# Side-chain swaps in a minibinder against corrinoid adenosyltransferase

The target was corrinoid adenosyltransferase from an Elusimicrobiota bacterium.

Target sequence: MKTRLGKGDDGTTRLADGTRVRKSDPRVAACGELDELNCRLGAARAALPRRLRGLSRSLLRIQTELFEIGGRKPPPGRFVRALELELRAMQTALPSLEGFVLPGGRRASVELHLARSACRRAERAAAALSRPAPGALPYLNRLSDWLFAAARRAS

Starting binder sequence: SDDEERAEQIEMLAGGVKQLEPEDAVRARRRIAELVRQGKSMDTVYTAGFAFMVELLEEAERRRAAR

Co-folded model of the target and the binder:
């Protein structure tokens, strides 16, 4: 009886469009980093205190946007504008930084710092693509700043 | 507490309004007030308020680009 290989046992996988590629393809790496980032955002949402329900809803929106980016849909400019607007709103409410901020403290803040780290990895993976989706890099760059400000609000 | 949650959302909306040009800030405050008067939940006011402010920012960008 012939031994069957499972899907992906030969070092290949399918992209969302059905294209078969090697698992070493940069597009697979970028998708994997976006998936981890999305999981980290889910963990942060689970840890957010009730007083930050607005940020929790923003994280849910961002998870939806990331899912679309992972499906190779270029994010419209309004996605970046929403991140920028919310970032600036958070900064208006935060005191000026007087020194280096160490990740730590309340669980939600820790999770948001971890999500920021994953976001920076996802940005690098996307930057490695020969043709990243238009707008994806500005989005991920802004999201990194957004997560930092959110982590401060959650501290 | 519910009071802290509401205060945070109001603070965020106010911070967003501060990012707008004066004429657009008036429009944003009016829209937010209308949503509150309609009895919308604070979550709805927050989400719709920010969505409207993003639209205003897009309009402002188009005005700037047309010059």
């Amino acid at each position: 009886m012939k031994t069957r290989l499972g899907k992906g046992d030969d070092g290949t996988t399918r992209l969302a469009d059905g294209t078969r590629v090697r698992k070493s393809d940069p597009r697979v790496a970028a998708c994997g980093e976006l998936d981890e980032l999305n999981c980290r955002l889910g963990a942060a949402r689970a840890a957010l205190p009730r007083r930050l329900r607005g940020l929790s809803r923003s994280l849910l929106r961002i998870q939806t946007e990331l899912f679309e980016i992972g499906g190779r849909k270029p994010p419209p400019g309004r996605f970046v504008r929403a991140l920028e607007l919310e970032l600036r709103a958070m900064q208006t409410a935060l005191p000026s930084l007087e020194g280096f901020v160490l990740p730590g403290g309340r669980r939600a803040s820790v999770e948001l710092h971890l999500a920021r780290s994953a976001c920076r990895r996802a940005e690098r993976a996307a930057a490695a693509l020969s043709r990243p989706a238009p707008g994806a890099l500005p989005y991920l760059n802004r999201l990194s700043d957004w997560l930092f400000a959110a982590a401060r609000r959650a501290s | 507490s519910d009071d802290e949650e509401r205060a945070e959302q109001i603070e965020m909306l106010a911070g967003g309004v501060k990012q707008l040009e004066p004429e657009d800030a008036v429009r944003a405050r009016r829209r937010i007030a209308e949503l509150v008067r309609q009895g919308k939940s604070m979550d709805t006011v927050y989400t719709a308020g920010f969505a409207f402010m993003v639209e205003l920012l897009e309009e402002a960008e188009r005005r700037r680009a047309a010059r």

All structures and binding effects described here were inferred by computation, and none was measured.

## Round 1: E11D and G16A

Both swaps lay in the binder's first helix. E11 had packed against the target's A93 and formed a salt bridge with its R153, while G16 had only grazed the target's L85 and A89.

The pair was predicted to boost binding, and the variant became the incumbent, the design on which further swaps were made. A16 now rested against target L85, whereas D11 barely reached target R153, and binder D43 lost its packing against target R53. Alanine probably helped by adding a small nonpolar contact and steadying the helix, although neither swap was tested alone.

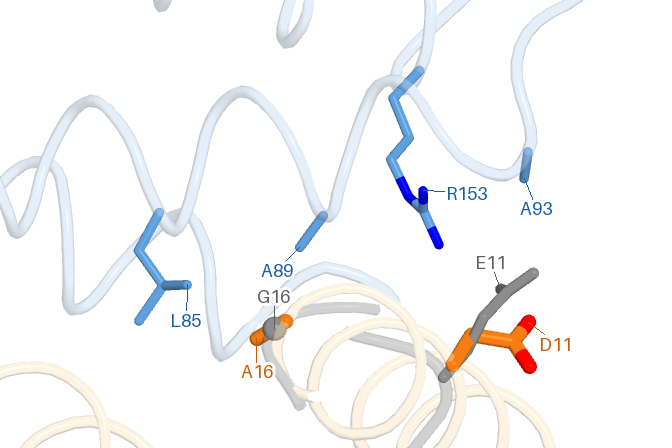
E11D and G16A, with old side chains in gray, new ones in orange, and target residues L85, A89, A93 and R153 in blue. Throughout, dashed lines are the polar contacts of just the one model drawn; the text counts only contacts that most of the models share.

## Round 2: A16Q and V54I

The binder's A16, which lay against target L85, became a longer, polar glutamine. In the third helix, isoleucine replaced V54, which had touched the target's R78 and A82.

This variant was a far poorer predicted binder, and the incumbent stayed. No reliable bound arrangement emerged, so its contacts could not be read. Both swaps added bulk facing a target helix, and either may have crowded it.

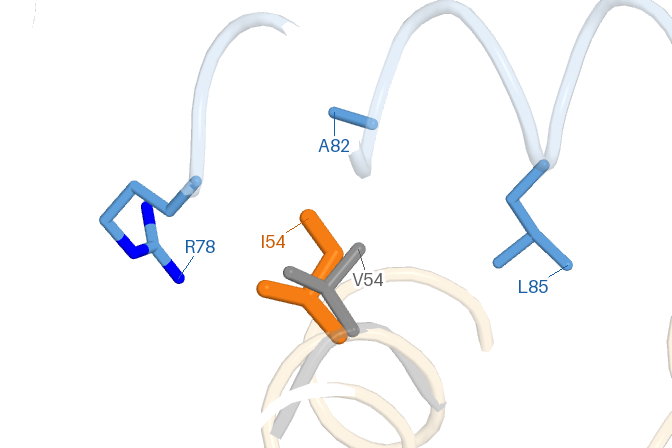
V54I laid onto the earlier design's pose, beside target R78, A82 and L85.

## Round 3: M12E and E61F

M12, in the binder's first helix, had packed against the target's A89, M90 and R153, and E61, in the third, had formed a salt bridge with target R81. They became glutamate and phenylalanine, respectively.

Together the swaps were predicted to diminish binding greatly. The binder could not be placed with confidence. A charge on the largely nonpolar patch at target A89 and M90 was a plausible cause, but removing the acidic partner of R81 may also have mattered.

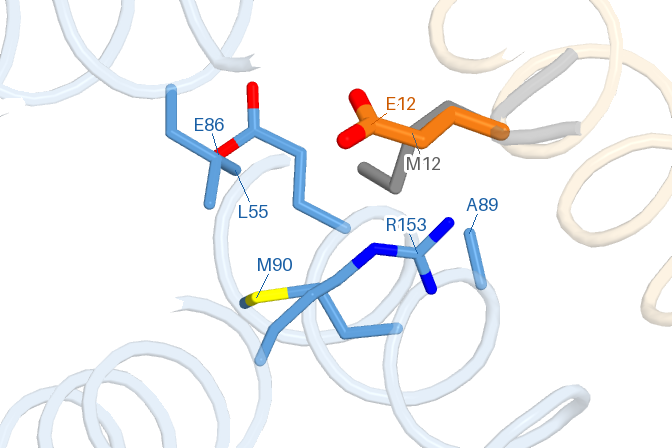
M12E overlaid on the earlier pose, among target L55, E86, A89, M90 and R153.

## Round 4: F50K

Lysine replaced F50 in the binder's third helix, where the aromatic residue had lain against the target's L85 and E86.

The variant was predicted to bind much worse, and its position on the target was uncertain. Although lysine might in principle have paired with target E86, the result suggested that a broad nonpolar surface against L85 mattered more.

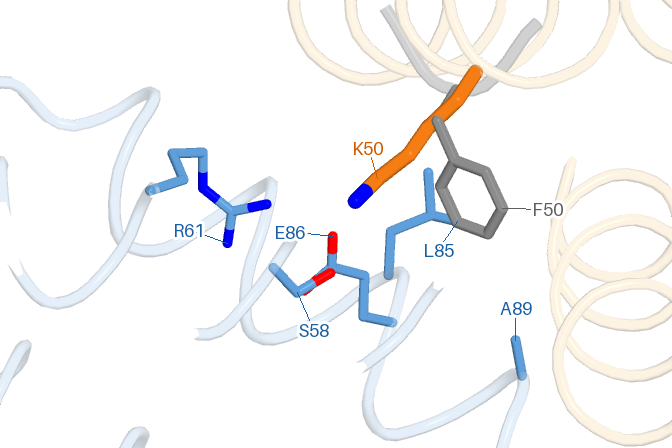
F50K set on the earlier pose, with target S58, R61, L85, E86 and A89.

## Round 5: E8D and M12F

In the first helix, binder E8 had touched the target's R51 and L52 and formed salt bridges with its R51 and R153. It was shortened to aspartate, while phenylalanine took the place of M12 against target A89, M90 and R153.

A much poorer predicted binder resulted, with no dependable model of the complex. Aspartate may have lacked the necessary reach, or the rigid ring may have fitted badly where flexible methionine had adapted. The round could not separate these explanations.

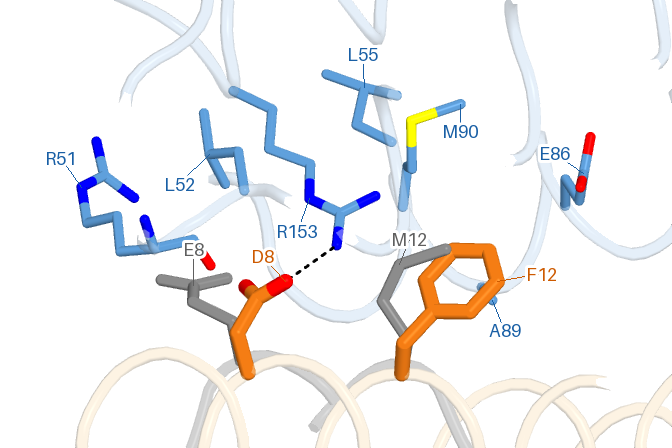
E8D and M12F near target R51, L52, A89, M90 and R153.

## Round 6: E5D and V54E

Aspartate replaced the binder's E5, a first-helix residue that had leaned on the target's R51 and R53. Glutamate replaced V54, the third-helix neighbor of target R78 and A82.

The combination was predicted to diminish binding sharply and yielded no trustworthy pose. Despite the nearby arginine, a charged group may have been unwelcome over the small, nonpolar A82, though the shortening of binder E5 could also have been responsible.

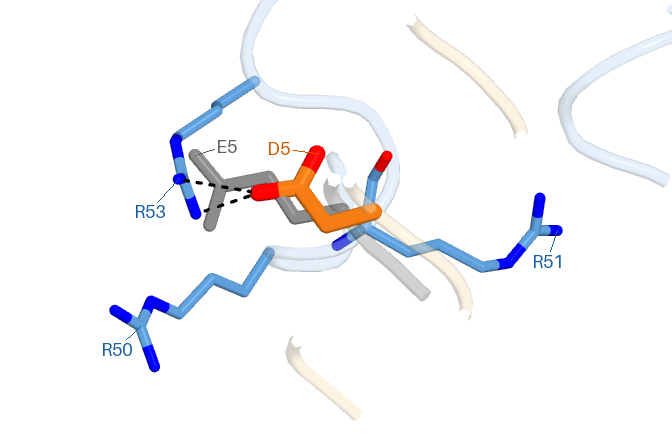
E5D with target R50, R51 and R53.

## Round 7: A16D

The binder's A16, in contact with target L85, was changed on its own to aspartate.

The design was predicted to bind far worse, and no convincing complex was obtained. A carboxylate pressed against leucine would have to shed water without gaining a polar partner, which offered a likely explanation. Aspartate also supports a helix less well than alanine does.

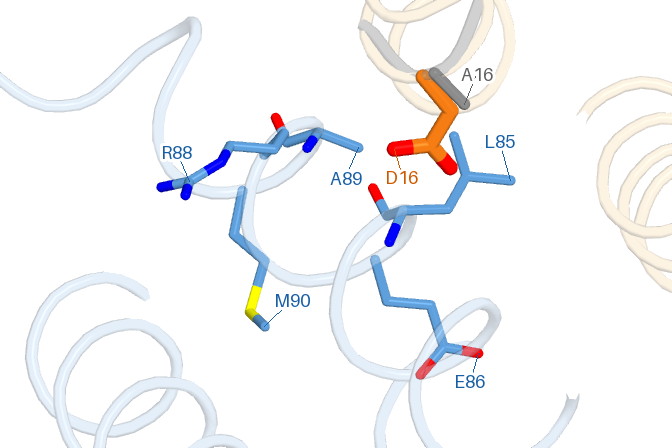
A16D superposed on the earlier pose, facing target L85, E86, R88, A89 and M90.

## Round 8: Q9M

Q9, in the binder's first helix, had made no lasting contact with the target. It became methionine, which is similar in length but nonpolar.

This swap was predicted to boost binding greatly, and the variant became the incumbent. M9 packed against the target's R53 and G54. Next to it, binder E8 gained packing against target G54 and hydrogen bonds to the backbone of R53 and G54. Salt bridges from binder D2 to target R50 and from binder E8 to target R51 were lost.

Because glycine leaves the backbone exposed, methionine could probably settle closely there and help seat E8 at the start of the target helix. That fit appeared to outweigh the lost salt bridges to the loop.

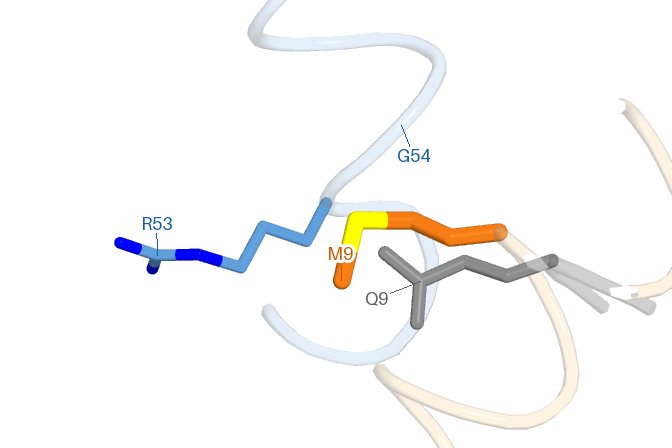
Q9M beside target R53 and G54.

## Round 9: A16S and E61L

Serine replaced the binder's A16 against target L85. Leucine replaced E61, which had both packed against target R81 and paired with its charge.

The variant was a far poorer predicted binder than the new incumbent, and its placement remained unresolved. A hydroxyl may have suited the leucine surface poorly, while L61 could offer no salt bridge, but the share of each swap was unknown.

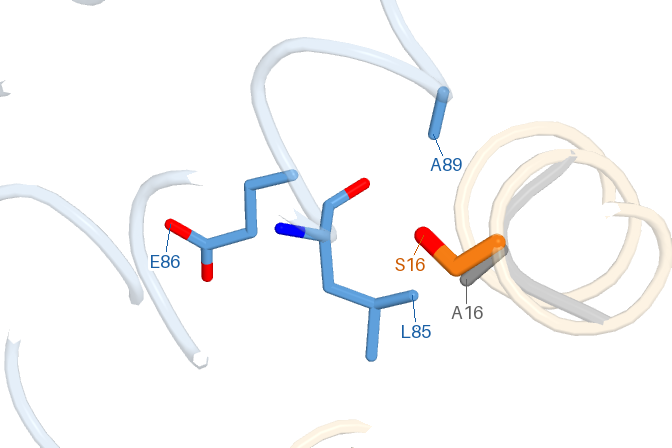
A16S laid onto the earlier pose, near target L85, E86 and A89.

## Round 10: Y46M

Methionine was tried in place of Y46 in the binder's third helix. The tyrosine had packed against the target's G54 and R57, with hydrogen bonds to the G54 backbone and to S58.

The change was predicted to diminish binding severely. M46 made no steady contact, and binder E8 lost its packing against target G54 and its hydrogen bonds to the R53 and G54 backbone. Salt bridges appeared from binder D2, E8 and D43 to target R50, R51 and R57, respectively, but did not compensate. The ring and hydroxyl of tyrosine seemed to hold this whole region in register.

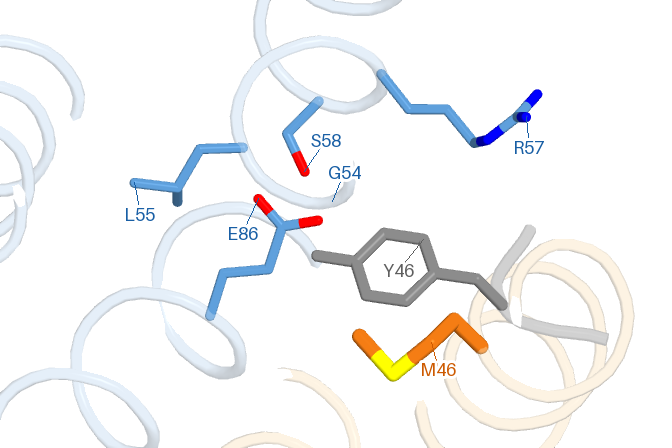
Y46M with target G54, L55, R57, S58 and E86.

## Round 11: Q19M and E61W

The binder's Q19, in the first helix, had rested on target L85 and R88, and E61 had packed and paired with target R81. They were swapped for methionine and tryptophan.

This design was predicted to bind worse. M19 kept the same packing partners, and W61 still touched target R81, though without a salt bridge. Binder E8 again lost its hold on target R53 and G54, while salt bridges formed from binder E8 to target R51 and from binder D43 to target R57. The added nonpolar surface apparently did not repay the lost polar contacts, although neither swap could be singled out.

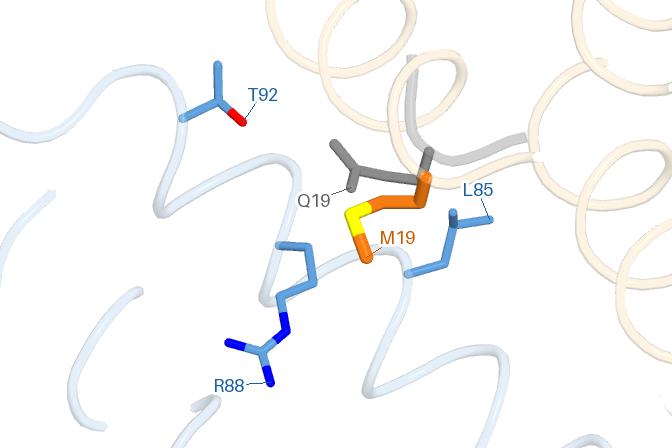
Q19M alongside target L85, R88 and T92.

## Round 12: A16T

Threonine, a branched residue bearing a hydroxyl, replaced the binder's A16 at its contact with target L85.

The result was a much poorer predicted binder. T16 still touched L85, binder Q19 gained a hydrogen bond to the L85 backbone, and binder F50 gained contact with target A82. Binder Y46, however, lost its hydrogen bond to the target's G54 backbone. These modest changes did not explain so large a decline. Taken with the glutamine, aspartate and serine variants, the outcome suggested that this position needed a small, nonpolar, helix-favoring residue.

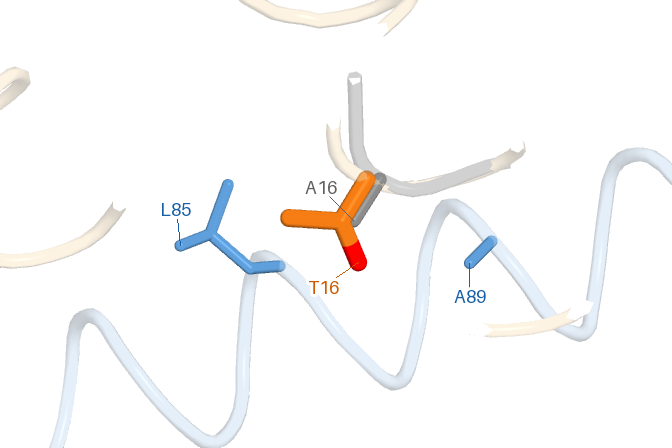
A16T next to target L85 and A89.

## Round 13: M12K

In the incumbent, M12 lay among the target's E86, A89, M90 and R153. It became lysine, which is likewise long and flexible but ends in a positive charge.

The swap was predicted to diminish binding greatly and left no credible bound arrangement. Burying a charge by target A89 and M90, close to R153, probably cost more than any attraction to E86 could return. This agreed with the glutamate variant, although that had carried a second swap.

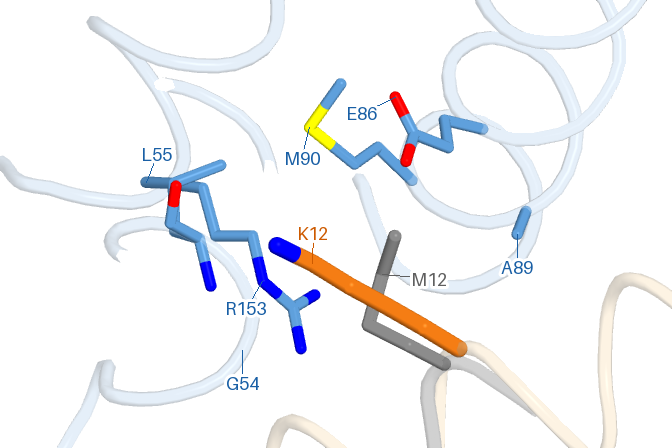
M12K placed on the earlier pose, amid target G54, L55, E86, A89, M90 and R153.

## Round 14: E8Y

Tyrosine replaced the binder's E8, which had packed against the target's R51, L52 and G54 and hydrogen-bonded to the backbone of its R53, G54 and L55.

The variant was predicted to bind far worse. Y8 touched target L52, G54 and R153 but made none of those hydrogen bonds. Binder E5, M9 and M12 also lost packing against target R50, G54 and R153, respectively. The first turn of a helix exposes backbone NH groups, and glutamate had probably capped them in a way that the bulky, neutral ring could not.

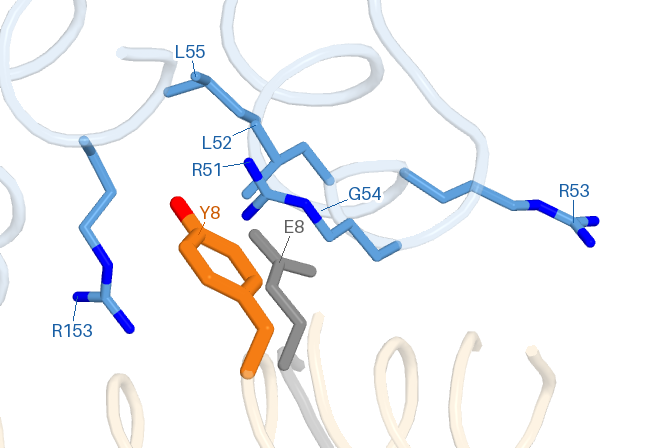
E8Y with target R51, L52, R53, G54, L55 and R153.

## Round 15: E58Y and E61K

E58 and E61, a turn apart in the binder's third helix, had each packed against target R81 and formed a salt bridge with it. They became tyrosine and lysine.

The pair gave a poorer predicted binder, so the incumbent was retained. Y58 still lay against R81, K61 made no persistent contact, and the salt bridges were gone. The arginine appeared to prefer acidic neighbors, though the effect of each swap was not isolated.

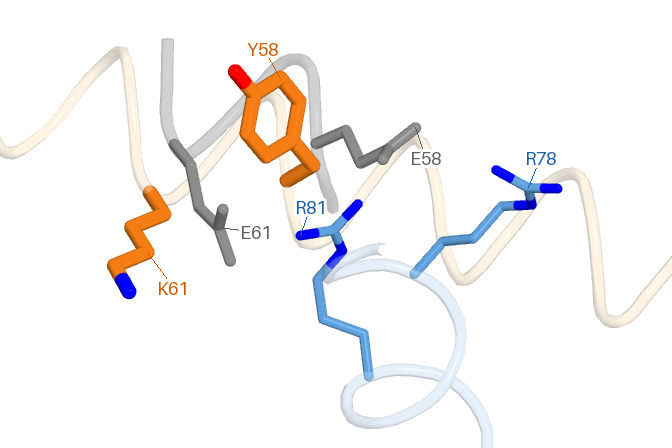
E58Y and E61K near target R78 and R81.

## Round 16: T47D

T47, next to Y46 in the binder's third helix, had no steady contact with the target. It was changed to aspartate.

This variant was predicted to bind better and replaced the incumbent. D47 formed a salt bridge with target R57, as did binder D43, which gave up its packing against target R53. Binder E4 also came to rest on target R51. The added acid probably helped by engaging an available arginine without sacrificing any contact of its own.

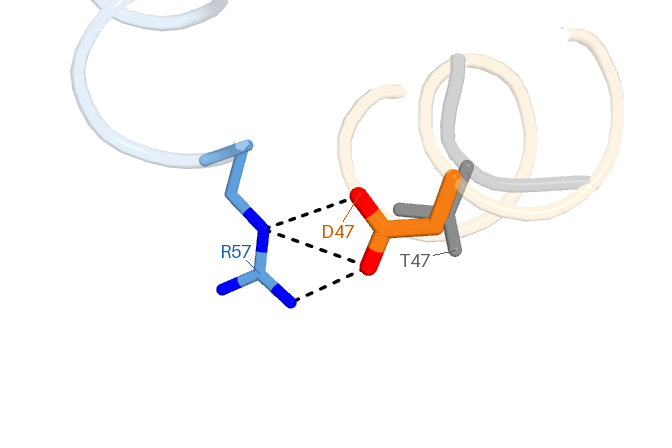
T47D beside target R57.

## The design with Q9M, E11D, G16A and T47D

The last incumbent was the best design overall. It carried the swaps from rounds 1, 8 and 16, had a confidently modelled interface, and was predicted to bind far better than the starting design.

Final binder sequence: SDDEERAEMIDMLAGAVKQLEPEDAVRARRRIAELVRQGKSMDTVYDAGFAFMVELLEEAERRRAAR

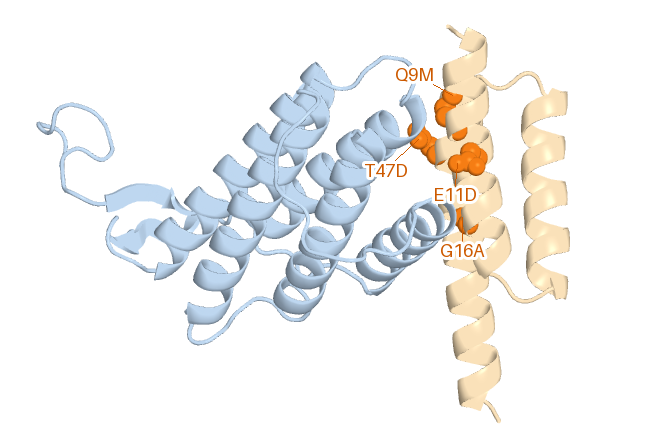
The whole final complex, with the target in pale blue, the binder in pale orange, and the side chains changed by Q9M, E11D, G16A and T47D as orange spheres.

## What the predictions favored

Around the start of the target helix at R53 and G54, the predictions favored a binder with glutamate at position 8 to accept backbone hydrogen bonds, methionine at 9 for close packing, and tyrosine at 46 for both packing and hydrogen bonding. Along the target helix bearing A82, L85, A89 and M90, they favored nonpolar side chains of matched size: flexible methionine at binder position 12, small alanine at 16 and aromatic phenylalanine at 50. Valine at 54 seemed to belong with these, though it was changed only in paired swaps.

Acidic binder residues were favored opposite the target's arginines, at position 47, alongside D43, for target R57, and at 58 and 61 for target R81. Binder D11 paired with target R153 in the final model, but its own contribution was never isolated. The predictions disfavored charge at binder positions 12, 16 and 50, larger or more polar residues at 16, removal of the acids facing R81, and loss of the backbone hydrogen bonds from E8 and Y46, for which extra salt bridges elsewhere did not compensate.